Designing a nanobody against a Burkholderiales acetyltransferase

A tryptophan in a loop, with a glycine beside it, was the landmark of this site. It belonged to our target, a GNAT family acetyltransferase from Burkholderiales.

Target sequence: MSTPATTSRHQVCSPDAHVELSLNSEGGLAGYTVFNRLVELERRADRYLRAPHSKYDPAYQRRGLATAVYRWGLDAGLCLMTGARQSPGAHALWHALARRYELGYVDLRSKTLRYLGPQVRPQVLDDLHTRMILLGQGWTMDGFCAAAGMR

Starting nanobody, numbered sequentially like the target: QVQLVESGGGLVQAGGSLRLSCAASERIDSFFAMGWFRQAPGKEREFVAAILPGADRRDYADSVKGRFTISRDNNKNTISLQMNSLKPEDTAVYYCAALSDFGPLSSEEWYDHWGQGTQVTVSS

Here is the predicted structure of the unmutated complex.
Amino acid sequence: MSTPATTSRHQVCSPDAHVELSLNSEGGLAGYTVFNRLVELERRADRYLRAPHSKYDPAYQRRGLATAVYRWGLDAGLCLMTGARQSPGAHALWHALARRYELGYVDLRSKTLRYLGPQVRPQVLDDLHTRMILLGQGWTMDGFCAAAGMR
Amino acid sequence: QVQLVESGGGLVQAGGSLRLSCAASERIDSFFAMGWFRQAPGKEREFVAAILPGADRRDYADSVKGRFTISRDNNKNTISLQMNSLKPEDTAVYYCAALSDFGPLSSEEWYDHWGQGTQVTVSS
Repeated sequence: MSTPATTSRHQVCSPDAHVELSLNSEGGLAGYTVFNRLVELERRADRYLRAPHSKYDPAYQRRGLATAVYRWGLDAGLCLMTGARQSPGAHALWHALARRYELGYVDLRSKTLRYLGPQVRPQVLDDLHTRMILLGQGWTMDGFCAAAGMR
Repeated sequence: QVQLVESGGGLVQAGGSLRLSCAASERIDSFFAMGWFRQAPGKEREFVAAILPGADRRDYADSVKGRFTISRDNNKNTISLQMNSLKPEDTAVYYCAALSDFGPLSSEEWYDHWGQGTQVTVSS
């Protein structure tokens, strides 16, 4: 039993989130990607940084749908940050994206970000305060740190 | 209420230059992006240029690349458009716009704050 071969995207915006819905040719939901605002950060960082997550129907997984939406955001100049926990699929997606976009590690405590560098030790990776960030087109790490008010 | 006020429009000979400015009523680094659009008589409004106030990122319509330069001055809460090598087809009302939240930079429907416009007329 085959799934429809193509999807289209539909955008839904609210004050707290930007949602990209992926619809199949029959109008059914194939999945979604959400770019959540990071209410735990200073407002300077909130303008440029979002915490994305995706959920796709198994029939539509591993087709590059989430990757395409993440790249659309990054190519528009949006920066992305992981949550405290990642699924194996999300982890793989971020490593694939790091081939094209600058990746770095930050420490998130008390609503502030501290840059940890482009790589960190394994025990630092296991710390729930450690997050990965990906920079959108037009950003440098120094420029992002200045704009976000990072130490 | 966010207010955007354009200035610097006028009449100029083909091949000449003009510099537009847009003053914002609040910090421009509070927006995801700011940009310029233009509308010639009888035509739809079209994208000209955009800038991310927080990044070294500038986008241009193909028709103006190499001739127009968008810039920002975060301390003065302004963006500017330097227009060189002007052509009669650049004649239009130029609008400053701001995009408060993430979105496509060249899509006017996403910009939520607009100025009143300034007329640029390029004579042959």

That tryptophan was W139, and the site also included the target's helical R47, Y48 and W72 and its strand residues H18 and R50. Every substitution was made in the nanobody, on the running best. The structures and binding effects were all computed, and only experiments could confirm them.

1. We began with G54Q and W110G. In CDR2, the backbone of G54 hydrogen-bonded to the target's Y48, while W110 in CDR3 lay against Q11, C13 and H18. The pair was predicted to be advantageous and became the running best. Q54 rested on W139, G110 made no lasting contact, and a backbone hydrogen bond to the target's R47 passed from nanobody D29 to S30. Either substitution could have been responsible, but the contacts of W110 appeared dispensable.

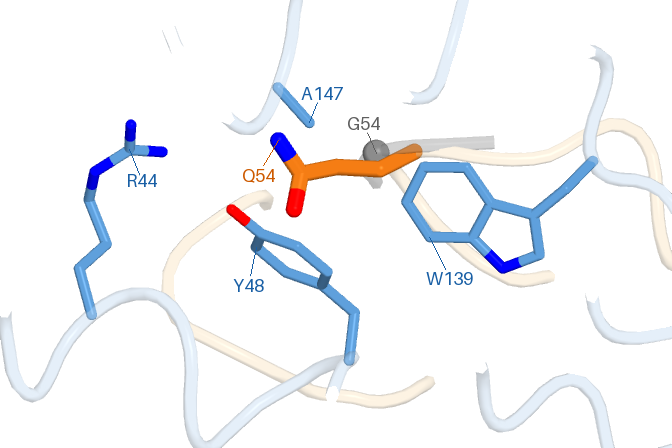
G54Q near target R44, Y48, W139 and A147, with the old side chain in gray, the new in orange and target residues in blue. Here and below, any dashes link polar atoms that lie close in one sampled model; the text counts only contacts that most of the models share.

2. Next came A55Q and S100A. A55 in CDR2 sat against the target's G138 and W139, and the backbone of S100 in CDR3 hydrogen-bonded to R47. Predicted binding was far weaker, with no reliable placement of the nanobody, so neither was kept. Glutamine may have crowded the target loop, or alanine may have altered the shape of CDR3.

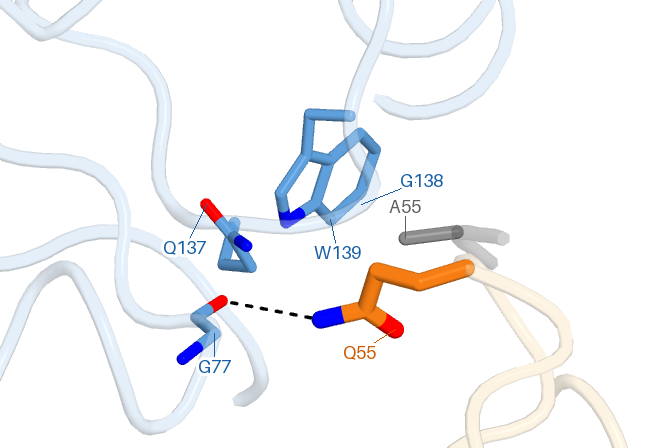
A55Q beside target G77, Q137, G138 and W139.

3. This mutant combined L52S with D101W. L52 in CDR2 touched the target's G77, and D101 in CDR3 formed a salt bridge with R50. The predicted effect was strongly negative, the pose became uncertain, and the mutant was dropped. Losing either a nonpolar contact or a charge partner for the arginine could account for that.

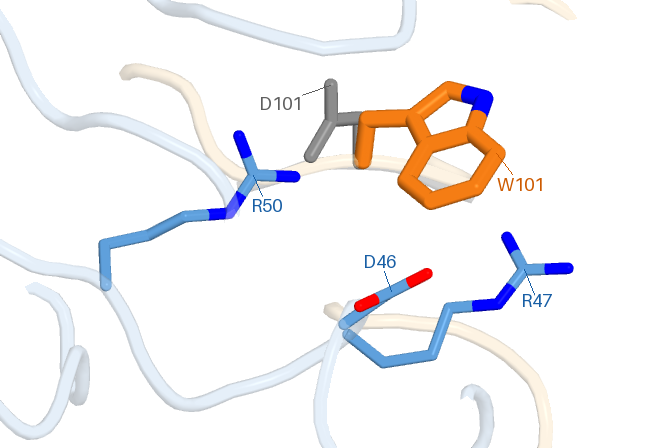
D101W with target D46, R47 and R50.

4. R57W was paired with S100D. R57 in CDR2 hydrogen-bonded to the backbone of the target's D75 and lay along Q137, while S100 had its backbone bond to R47. The pair was predicted to diminish binding sharply and was discarded without a trustworthy pose. Tryptophan probably could not mimic arginine's flexible reach to a backbone carbonyl, though the aspartate might also have been at fault.

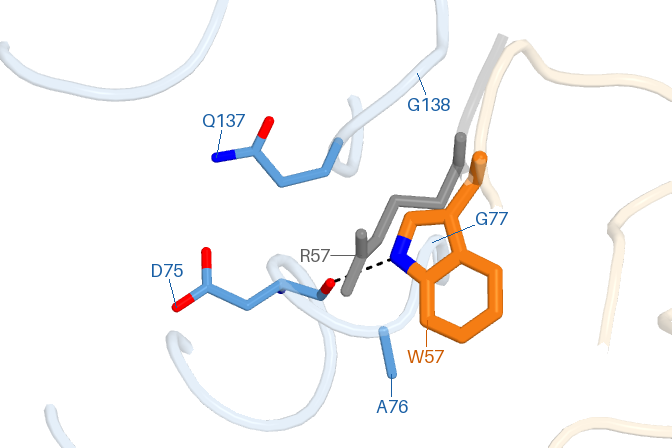
R57W among target D75, A76, G77, Q137 and G138.

5. Then came F31D and S100Q. F31 in CDR1 only grazed the target's R47, the partner of the S100 backbone. This mutant was expected to be a much weaker binder, could not be placed with confidence, and was set aside. Alanine, aspartate and glutamine at 100 had now all accompanied steep predicted losses. Serine perhaps supported the loop's shape, although it was never replaced alone.

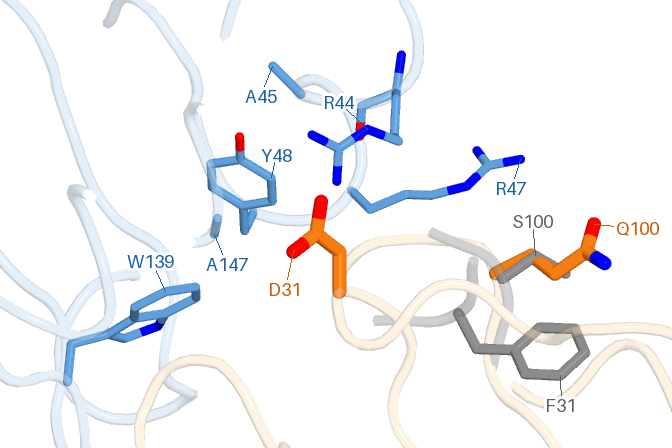
F31D and S100Q overlaid on the earlier design's pose, with target R44, A45, R47, Y48, W139 and A147.

6. F102L was made by itself. The ring of F102 in CDR3 nestled among the target's H18, F35, W72 and L78. The substitution was predicted to be severely damaging, and with no dependable pose, phenylalanine stayed. Leucine is also hydrophobic, so this largely aromatic pocket seemed to need the size and flat face of a ring.

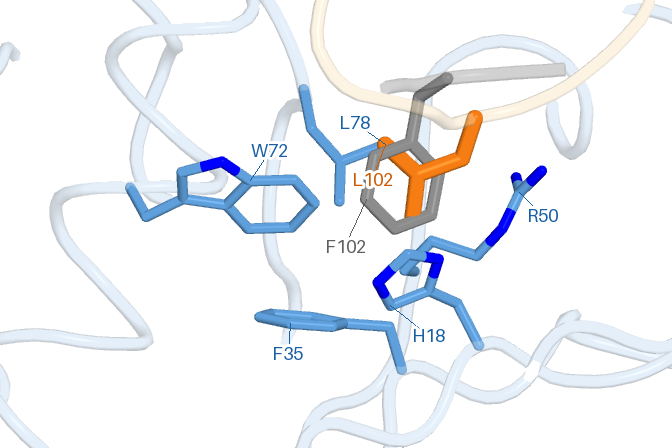
F102L amid target H18, F35, R50, W72 and L78.

7. F31T replaced the phenylalanine that brushed the target's R47. It was predicted to boost binding and became the running best. Threonine made equally little contact, although nanobody D101 gained a hydrogen bond to the target's H18. Any benefit was presumably indirect.

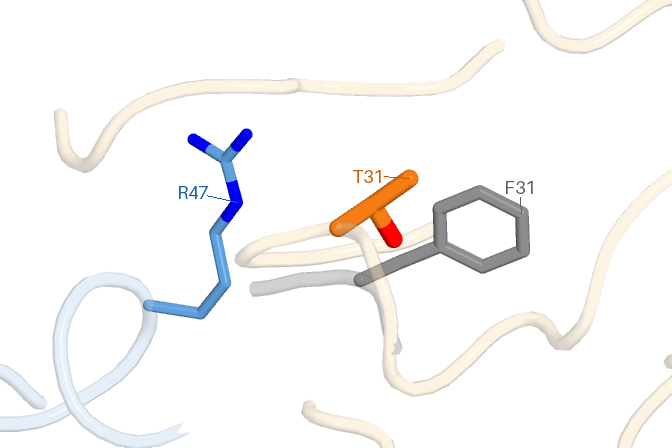
F31T next to target R47.

8. Q54F was tried with L99R. Q54 lay against the target's Y48 and W139, whereas L99 in CDR3 had no persistent partner. The pair was predicted to be tolerated, with essentially no change, so the running best stood. F54 kept those contacts and reached A147, while R99 remained unengaged. The ring apparently fitted, but its effect could not be separated from the arginine's.

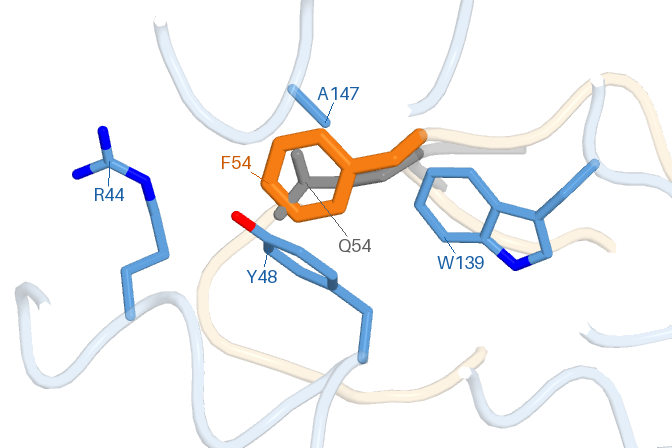
Q54F with target R44, Y48, W139 and A147.

9. Here the reversion T31F came with P53V. T31 scarcely met the target's R47, and P53 in CDR2 had no regular contact. Predicted binding was stronger, and both were carried forward. Neither new residue added a contact, and nanobody D56 lost its backbone hydrogen bond to the target's G138. Because this mutant differed from the first only by P53V, valine was the likely source of the gain. It may have let CDR2 settle differently, though the contacts offered no explanation.

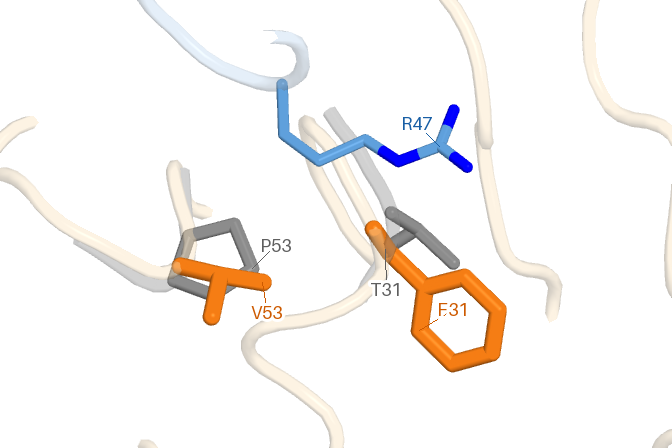
T31F and P53V, shown with target R47.

10. F32Y added a hydroxyl to a CDR1 ring that rested on the target's A76, G77 and L78. The predicted effect was heavily negative, no convincing pose emerged, and F32 was retained. That close, nonpolar surface probably offered the hydroxyl neither room nor a hydrogen-bonding partner.

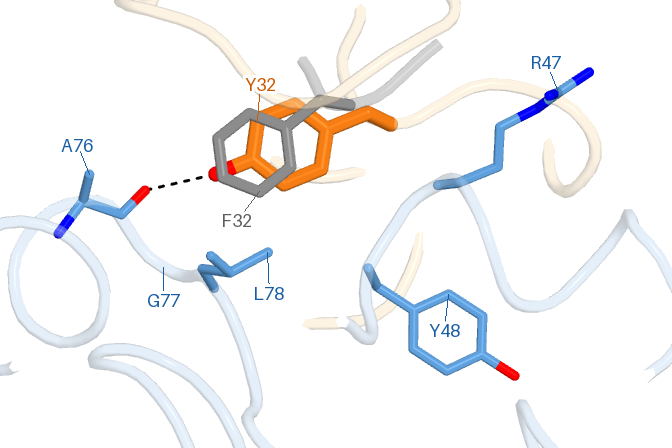
F32Y near target R47, Y48, A76, G77 and L78.

11. F31K was combined with R57I. F31 was still marginal to the target's R47, while R57 hydrogen-bonded to the backbones of D75 and Q137 and lay against Q137 and G138. The mutant was expected to be a far weaker binder and was abandoned, its pose unresolved. Isoleucine's side chain cannot donate those bonds, and lysine near R47 might have added repulsion.

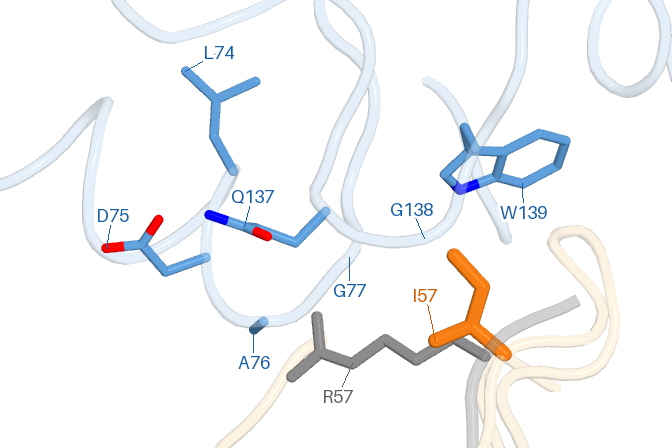
R57I overlaid on the earlier design's pose, with target L74, D75, A76, G77, Q137, G138 and W139.

12. F32V and R57Y changed the ring covering the target's A76, G77 and L78, and the arginine linking D75 and Q137. Together they were predicted to be highly damaging, left the binding position in doubt, and were not adopted. Valine may have covered too little surface, and a tyrosine hydroxyl may have been a poor stand-in for arginine's several donors.

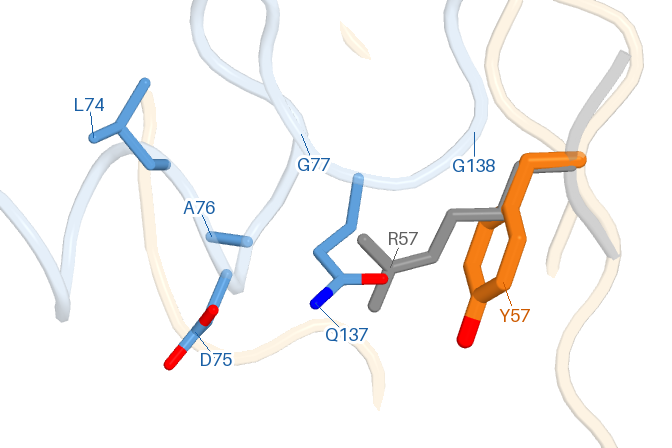
R57Y alongside target L74, D75, A76, G77, Q137 and G138.

13. Q54F returned, this time with D101E. Q54 touched the target's Y48, W139 and A147, and D101 paired with R50. The predicted effect was positive, making this the running best. F54 extended its contacts to R44 and R47. E101 formed salt bridges with both R47 and R50, and it lay against H18 and hydrogen-bonded to it. Nanobody F102 also gained contact with G73. Around the target's R44, the nanobody lost a salt bridge from D29 but also shed a like-charge encounter with R27. Glutamate's longer reach plausibly helped, though neither substitution was tested alone.

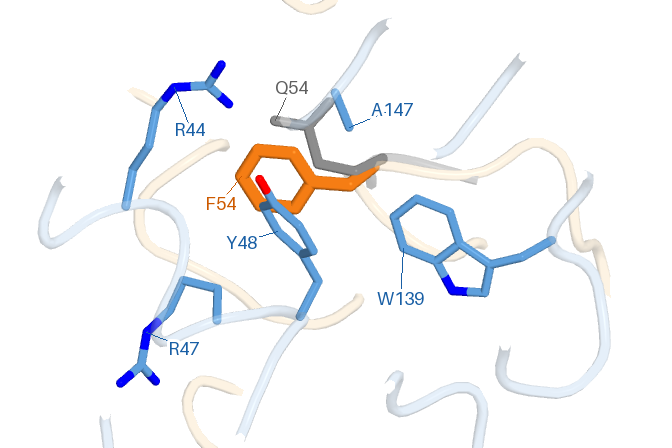
Q54F surrounded by target R44, R47, Y48, W139 and A147.

14. F102T altered the ring enclosed by the target's H18, F35, R50, W72, G73 and L78. Predicted binding was much weaker, the complex lacked a credible pose, and the substitution was rejected. Like leucine, the small, polar threonine probably left the pocket underfilled.

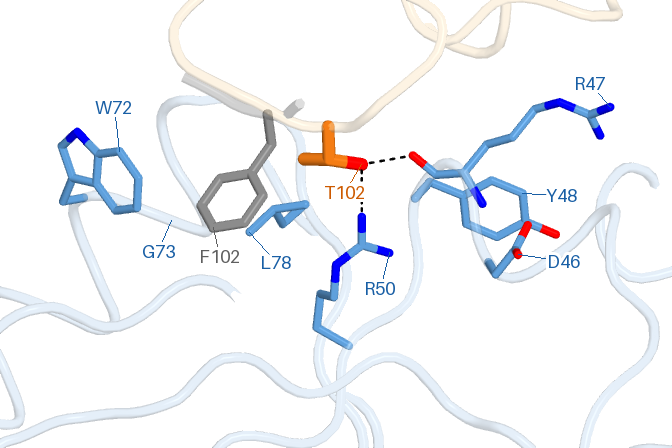
F102T with target D46, R47, Y48, R50, W72, G73 and L78.

15. A55I was joined by R57F. A55 touched the target's W139, and R57 still bonded to the D75 and Q137 backbones. The pair was predicted to diminish binding greatly and gave no secure pose, so the running best was unchanged. Isoleucine may have been too bulky, and phenylalanine could not supply the arginine's hydrogen bonds.

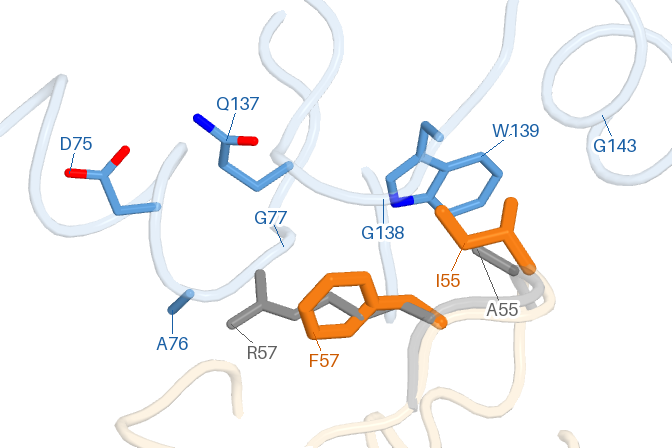
R57F and A55I overlaid on the earlier design's pose, with target D75, A76, G77, Q137, G138, W139 and G143.

The best design overall was mutant 13, which differed from the start by P53V, G54F, D101E and W110G. It had a confidently modelled interface and was expected to be a far stronger binder than the starting nanobody.

Final sequence: QVQLVESGGGLVQAGGSLRLSCAASERIDSFFAMGWFRQAPGKEREFVAAILVFADRRDYADSVKGRFTISRDNNKNTISLQMNSLKPEDTAVYYCAALSEFGPLSSEEGYDHWGQGTQVTVSS

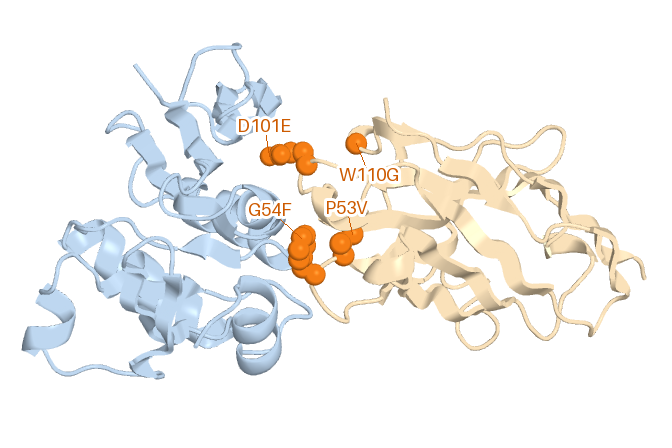
The final complex, with the target in pale blue, the nanobody in pale orange and side chains differing from the start as orange spheres.

So what did this target want? The predictions most clearly favored phenylalanine at nanobody position 102, in the pocket around the target's W72, and at 32, over A76, G77 and L78. Smaller side chains at 102 and an added hydroxyl at 32 were the things to avoid. The best design also placed an aromatic ring at 54 against Y48 and W139, and a glutamate at 101 between R47, R50 and H18. Away from the contacts, valine was favored over proline at 53, and tryptophan at 110 seemed unnecessary.

On evidence from paired substitutions only, the predictions also favored a small alanine at 55, serine at 100 and arginine at 57 to bond with the target's backbone. They argued against extra bulk at 55, hydrophobic or aromatic replacements at 57, and giving up the negative charge at 101.